Engineer: The target is the bacterial thiamine biosynthesis protein ThiS.

Target sequence: MKVRINNNEVETQATTVAELAQEQKLPEKGVAVAISNEMVPRTEWAQRALKEGDDIVILKAFCGG

Starting minibinder: SGELDRLERRIARLFRKAGVPPEAFRRYRESGFSQELILAMAAFILVEQFLAPSEAPEMLDIVERLLPHARGDPNAFRALQRLRRDVRAMMQ

Co-folded model of the target and the binder:
Amino acid sequence: MKVRINNNEVETQATTVAELAQEQKLPEKGVAVAISNEMVPRTEWAQRALKEGDDIVILKAFCGG
Amino acid sequence: SGELDRLERRIARLFRKAGVPPEAFRRYRESGFSQELILAMAAFILVEQFLAPSEAPEMLDIVERLLPHARGDPNAFRALQRLRRDVRAMMQ
């Protein structure tokens, strides 16, 4: 499916926020996710489904690595 | 703008106290998102994962000062309202 991550179009096989976080190799801490202008608490990542065309904002407090 | 810049520096200080370099602010500003949204999301990370209980009064003041700036962004506003409640609970 196609989603937007921080204003960039991305093709993904992920179906949940947790799967997307794994695919994107997001760190365990220091990350916030919002979808369609709604914050997704980390405890909800495994249950929050992705949909075609979702507008996803990811903020990372750390440098990668 | 001046108040938002000062609030950003206060939030950055809290990240540094937690040992977390606040690099995301620069990248995020370059992506075109509002400063209010960036700061709300950054505050969310702190409260969820890093904020010491002794830092709750500082975070509460930051969130309360951010709220008027976020009135034009309903999602930032709702996030900040939730954070205000959560931070107040930490101060019990």

Analyst: All structures and outcomes here are model predictions, untested by experiment.

Engineer: The binder's Asp73, in a loop, has no stable contact with the target. What does aspartate 73 to glutamine do?

Analyst: The predicted effect is neutral. Gln73 also stays unengaged, although the binder's Leu37 picks up target Asn37. The starting design remains the parent.

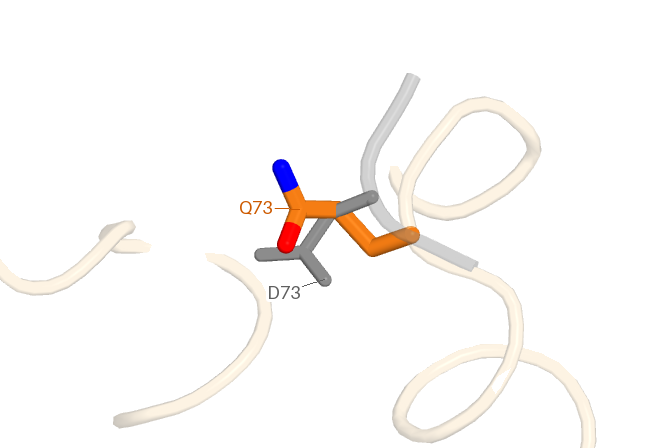
Aspartate 73 to glutamine, with the old side chain gray and the new one orange; target residues, blue in close-ups, are too distant to appear. These views use one predicted model apiece and draw its polar contacts as dashes; the text goes by what most predictions agree on, which may be fewer bonds.

Engineer: Loop residue Phe33 rests on target Asn6, Asn7 and Val57, and Phe44, in the binder's helix 3, on target Met39 and Pro41. What about phenylalanine 33 to tyrosine with phenylalanine 44 to asparagine?

Analyst: Together they make little predicted difference, so neither is kept. Tyr33 retains its neighbours and adds hydrogen bonds to target Asn7. Asn44 touches only Met39, and the binder's Glu23 loses its backbone hydrogen bond with target Ala61. Gains and losses may cancel.

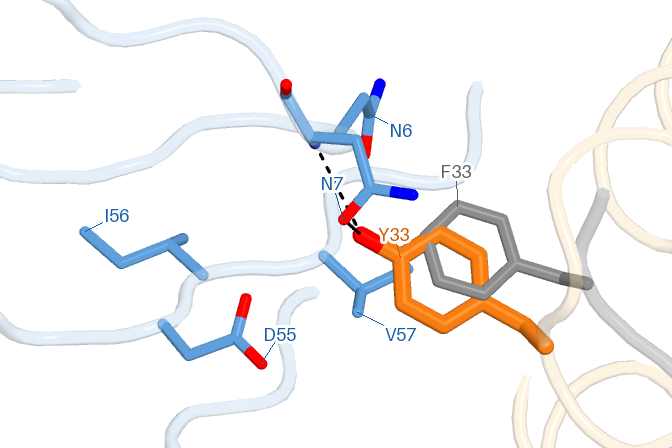
Phenylalanine 33 to tyrosine, near target Asn6, Asn7 and Val57.

Engineer: And alanine 24 to asparagine, where a binder loop just grazes target Lys60?

Analyst: The prediction hardly moves, and the parent stands. Asn24 finds no lasting partner, though neighbouring Phe25 now meets target Leu59.

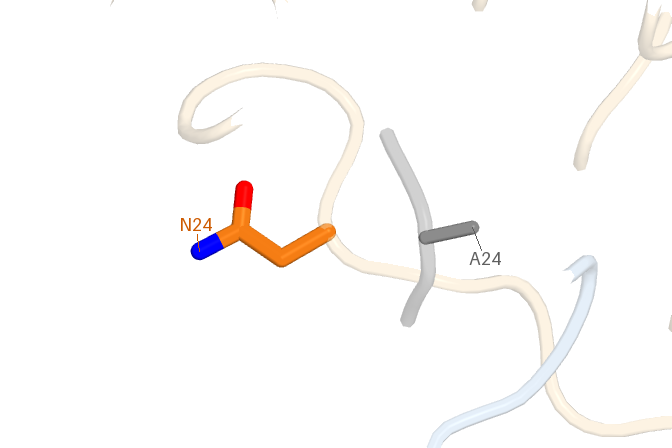
Alanine 24 to asparagine, with the old binder overlaid on the new pose and no target residue in range.

Engineer: Met41, in helix 3, lies across target Ala32, Val33, Ala34, Met39, Val57 and Leu59, while the binder's Arg78, in helix 5, has no consistent contact. How does methionine 41 to glutamine fare with arginine 78 to valine?

Analyst: The predicted effect is strongly negative, and the variant is dropped. It cannot be placed reliably on the target, so its contacts are unknown. Losing methionine's broad packing is a plausible cause, but the two replacements aren't separated.

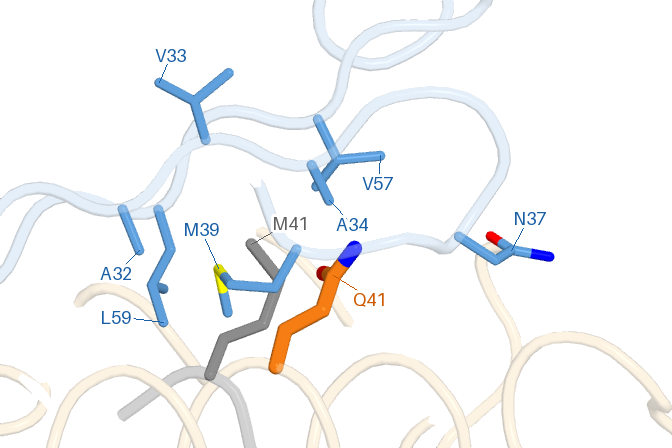
Methionine 41 to glutamine, with target Ala32, Ala34, Met39, Val57 and Leu59.

Engineer: What about phenylalanine 33 to isoleucine, replacing the ring against target Asn6, Asn7 and Val57?

Analyst: That has a large positive predicted effect and becomes the parent. Ile33 keeps Asn6 and Val57 but leaves Asn7. Elsewhere in the binder, Glu23 gains packing against target Ala61 and Phe62, Leu37 reaches target Asn37, and Phe50 loses target Lys29. A smaller, branched hydrophobic side chain may let the surrounding surfaces settle together better than a ring does.

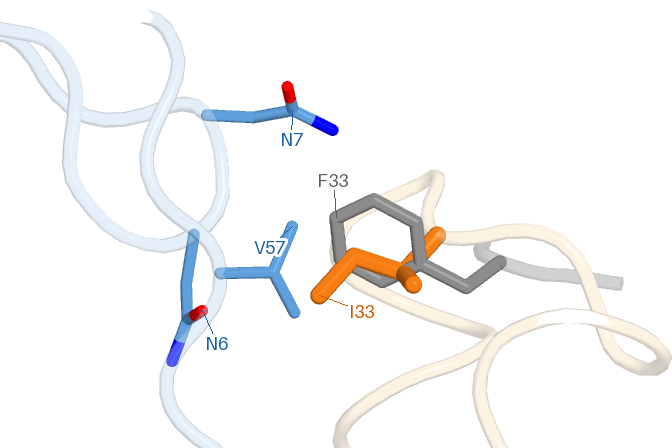
Phenylalanine 33 to isoleucine, beside target Asn6, Asn7 and Val57.

Engineer: Loop residue Glu23 now touches target Ala61 and Phe62, with a backbone hydrogen bond to Ala61. What follows from glutamate 23 to proline?

Analyst: The predicted effect is positive, and Pro23 is carried forward with Ile33. It lies against target Leu59, Lys60 and Ala61. The old hydrogen bond goes, but the binder's Pro21 gains packing and a backbone hydrogen bond with target Phe62, and its Ile45 trades target Ala61 for Leu59. Proline restricts the backbone, which may hold this loop in a suitable shape.

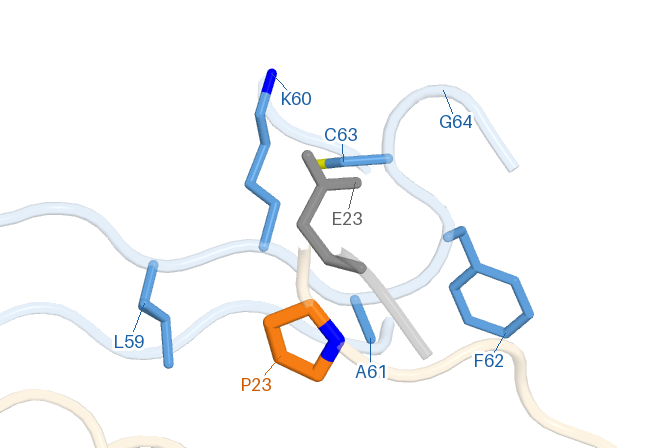
Glutamate 23 to proline, alongside target Leu59, Lys60, Ala61 and Phe62.

Engineer: How about methionine 41 to tryptophan, over the target strands carrying Ala32 to Ala34, Val57 and Leu59?

Analyst: Strongly negative in the prediction, so methionine stays. Trp41 reaches target Asn37 but gives up Ala32 and Val33, and the binder's Leu37 comes off target Val57. The rigid indole is probably too bulky to lie where methionine does.

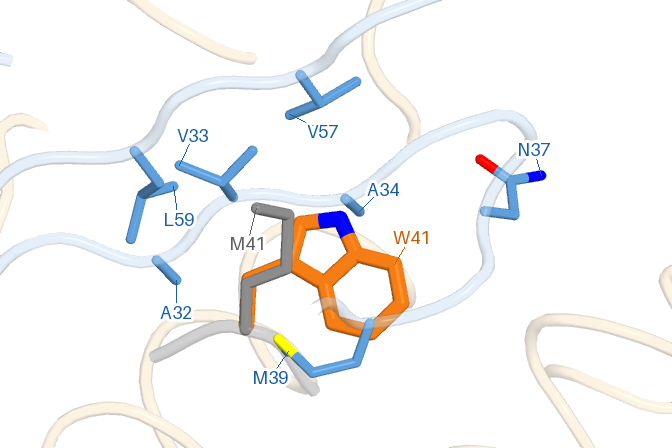
Methionine 41 to tryptophan, with target Ala32, Val33, Ala34, Asn37 and Met39.

Engineer: And methionine 41 to arginine, on that same patch?

Analyst: Its predicted effect is also sharply negative, leaving the parent in place. Arg41 holds only target Met39 and Leu59, and the binder's Leu37 again loses target Val57. A long side chain ending in a broad, charged group seems to fit poorly against this largely nonpolar surface.

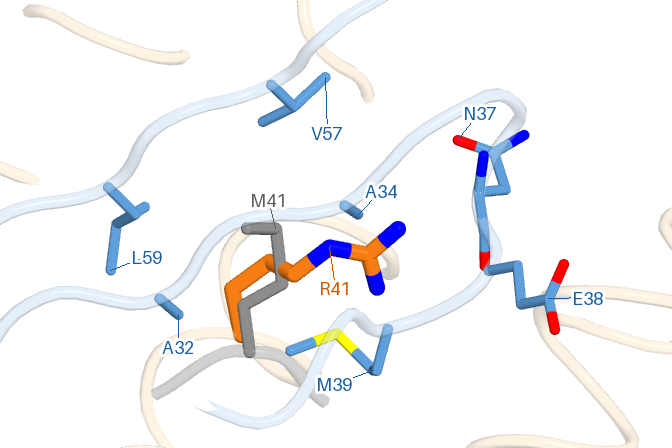
Methionine 41 to arginine, with target Ala32, Ala34, Met39, Val57 and Leu59.

Engineer: The parent's Phe44 leans on target Met39. What does phenylalanine 44 to glutamine change?

Analyst: Very little in the predicted outcome, so it isn't adopted. Gln44 still meets Met39, as the binder's Ala40 now does, while its Ile45 loses target Leu59. An aromatic ring appears unnecessary here.

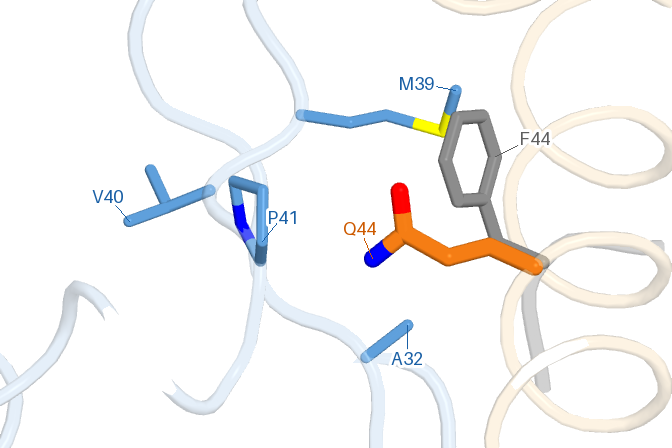
Phenylalanine 44 to glutamine, near target Ala32, Met39, Val40 and Pro41.

Engineer: Gln49, in helix 3, touches target Lys29 and hydrogen-bonds to the backbone of Gly30. What about glutamine 49 to asparagine?

Analyst: The variant is predicted to be level with the parent, which stays. The shorter Asn49 keeps Lys29 without the hydrogen bond, suggesting that bond contributes little.

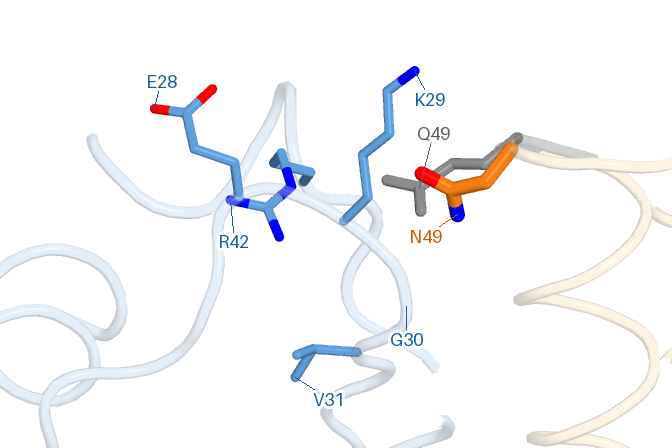
Glutamine 49 to asparagine, near target Glu28, Lys29 and Gly30.

Engineer: The binder's Phe44 and, from helix 5, Ala79 both contact target Met39. What comes of phenylalanine 44 to leucine with alanine 79 to serine?

Analyst: A positive predicted effect, and both enter the parent. Each still touches Met39, and Ser79 hydrogen-bonds to its backbone. The binder's Ala40 and Arg82 gain packing against target Met39 and Pro41 respectively, and its Ala76 forms a backbone hydrogen bond with target Asn37, though its Leu37 loses target Val57. Helix 5 may be better anchored, but neither replacement can take the credit alone.

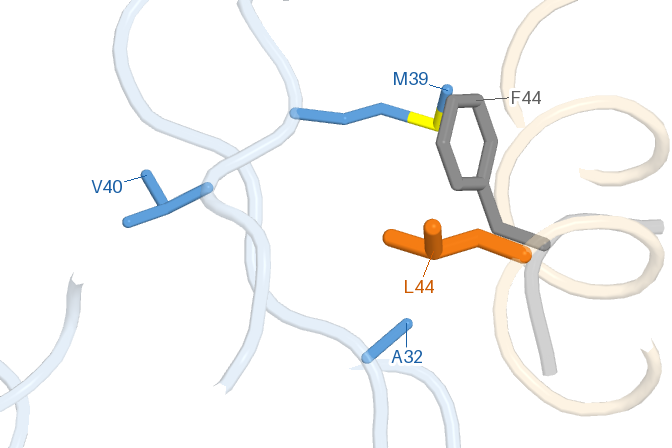
Phenylalanine 44 to leucine, beside target Ala32, Met39 and Val40.

Engineer: In this parent, Gln49 hydrogen-bonds to the target backbone at Glu28 and Gly30 and touches Lys29. What happens with glutamine 49 to alanine?

Analyst: The predicted effect is negligible, and glutamine is retained. Ala49 keeps only Lys29, and the binder's Asn75 slips off target Asn37. Those hydrogen bonds look dispensable, perhaps because water can replace them.

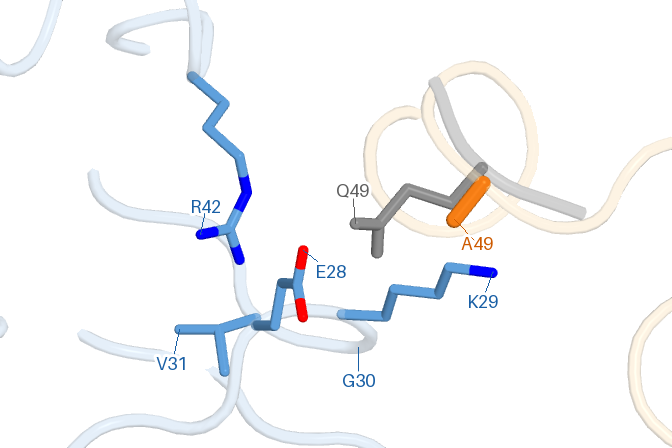
Glutamine 49 to alanine, near target Glu28, Lys29 and Gly30.

Engineer: What about methionine 41 to glutamate, where the parent covers the target's strands and Met39?

Analyst: It comes out about even in the prediction, so the parent is unchanged. Glu41 keeps most of methionine's packing and hydrogen-bonds to the backbone of target Val33. The binder's Leu37 regains target Val57, while its Asn75 loses target Asn37. Similar length and the new bond may offset the cost of burying a charge. The contacts don't explain why the similarly shaped glutamine fares so differently, though that variant also changes Arg78.

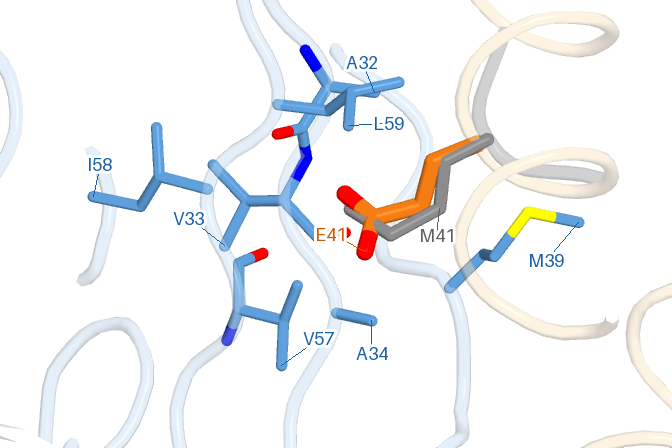
Methionine 41 to glutamate, with target Ala32, Val33, Ala34, Val57 and Leu59.

Engineer: Ile45, in helix 3, sits against target Gly30, Val31, Ala32 and Leu59. How does isoleucine 45 to tyrosine do?

Analyst: The predicted effect is large and negative, so isoleucine remains. Tyr45 keeps those contacts and adds packing and a hydrogen bond to the backbone at target Ala61. However, the binder's Phe15 loses Ala61, and its Val20 and Pro21 lose their packing and hydrogen bond, respectively, with target Phe62. The longer ring probably crowds that neighbouring part of the interface.

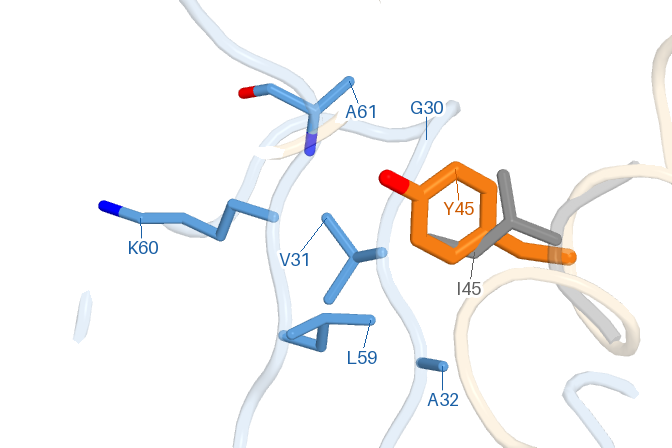
Isoleucine 45 to tyrosine, among target Gly30, Val31, Ala32, Leu59 and Ala61.

Engineer: And glutamine 49 to histidine, where the parent meets target Glu28, Lys29 and Gly30?

Analyst: No appreciable change is predicted, and the parent holds. His49 touches Lys29 without the hydrogen bonds, much as alanine does.

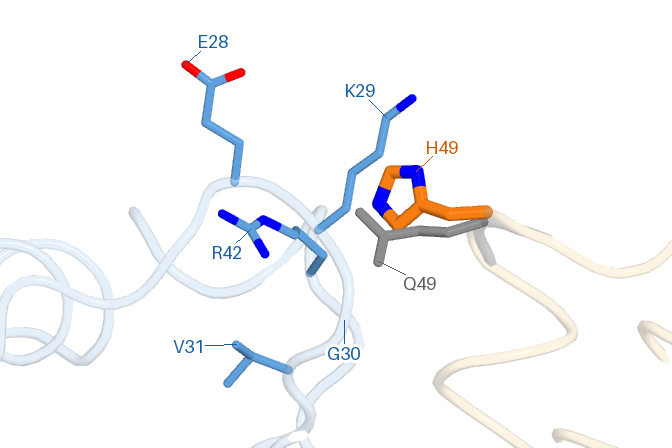
Glutamine 49 to histidine, near target Glu28, Lys29 and Gly30.

Engineer: Suppose glutamine 49 to aspartate, at that same target loop, comes with alanine 52 to serine, at a binder loop position lacking any regular contact?

Analyst: The pair is neutral in the prediction and isn't carried forward. Asp49 touches target Lys29, hydrogen-bonds to the Gly30 backbone and forms a salt bridge with Arg42, while the binder's Ser52 stays free. The salt bridge may barely repay the cost of shedding water.

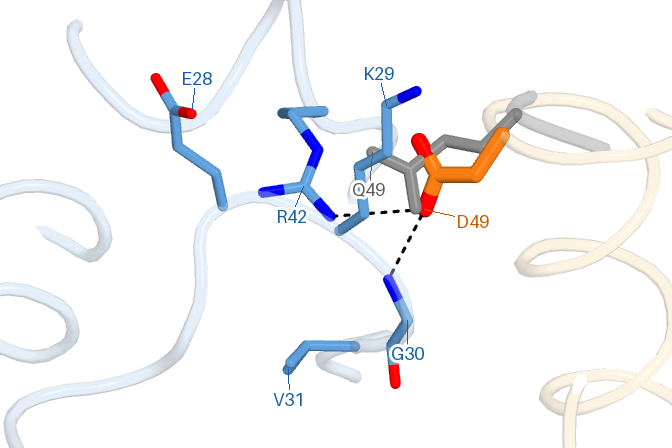
Glutamine 49 to aspartate, with target Lys29, Gly30 and Arg42.

Engineer: Ser31, in helix 2, hydrogen-bonds through its backbone to target Asn7. What does serine 31 to asparagine bring?

Analyst: Essentially the same predicted result, so serine stays. Asn31 makes the same bond, which doesn't involve its side chain.

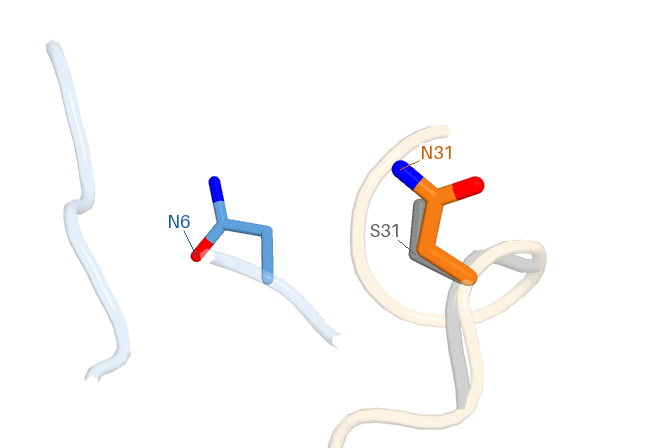
Serine 31 to asparagine, beside target Asn6.

Engineer: Besides that bond from Ser31, the parent has Asp73 touching and hydrogen-bonding to target Asn37. What about serine 31 to methionine with aspartate 73 to phenylalanine?

Analyst: The predicted effect is neutral, and the parent stands. Met31 keeps the backbone bond and adds packing against target Asn6, while the binder's Leu37 regains target Val57. Phe73 only brushes Asn37, so added packing may balance the lost hydrogen bond.

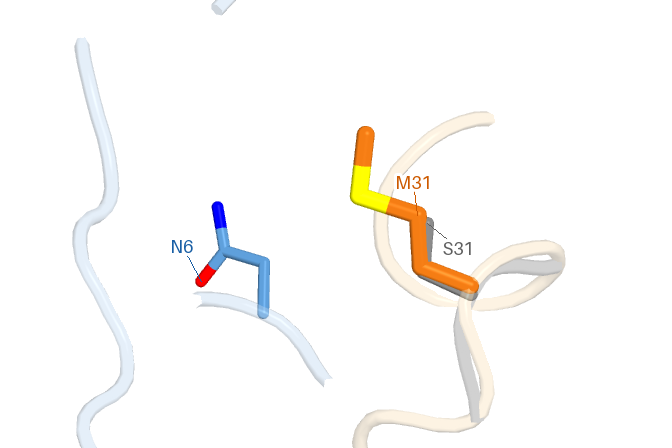
Serine 31 to methionine, beside target Asn6.

Engineer: Which design ranks highest overall?

Analyst: The one carrying Pro23, Ile33, Leu44 and Ser79. It is predicted to be far better than the start, with a confidently modelled interface.

Its sequence: SGELDRLERRIARLFRKAGVPPPAFRRYRESGISQELILAMAALILVEQFLAPSEAPEMLDIVERLLPHARGDPNAFRSLQRLRRDVRAMMQ

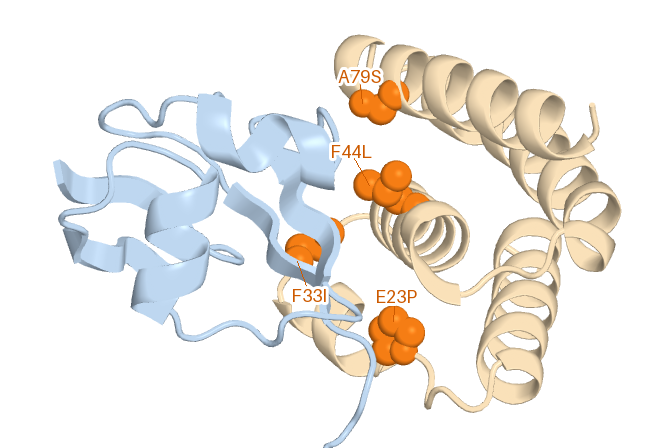
The whole final complex, with the target pale blue, the binder pale orange and side chains that differ from the start as orange spheres.

Engineer: So what does ThiS want from a binder?

Analyst: The predictions favor a helix laying moderately sized side chains across the target's strands around Ala32, Val57 and Leu59. Binder position 41 suits a slender residue of methionine's length, with glutamate tolerated, and position 45 suits compact, hydrophobic isoleucine. They argue against tryptophan or arginine at 41, tyrosine at 45, and Gln41 combined with Val78.

Around that core, they favor isoleucine over an aromatic ring at 33, facing target Asn6 and Val57, and proline at 23, along target Leu59 to Ala61. The binder's Leu44 and Ser79 are favored as a pair around target Met39, supplying packing and a hydrogen bond to its backbone. Binder positions 24, 31, 49, 52 and 73 tolerate the replacements tried without benefit. Throughout, a side chain that fits and preserves its neighbours' contacts appears to count for more than an extra hydrogen bond or salt bridge alone.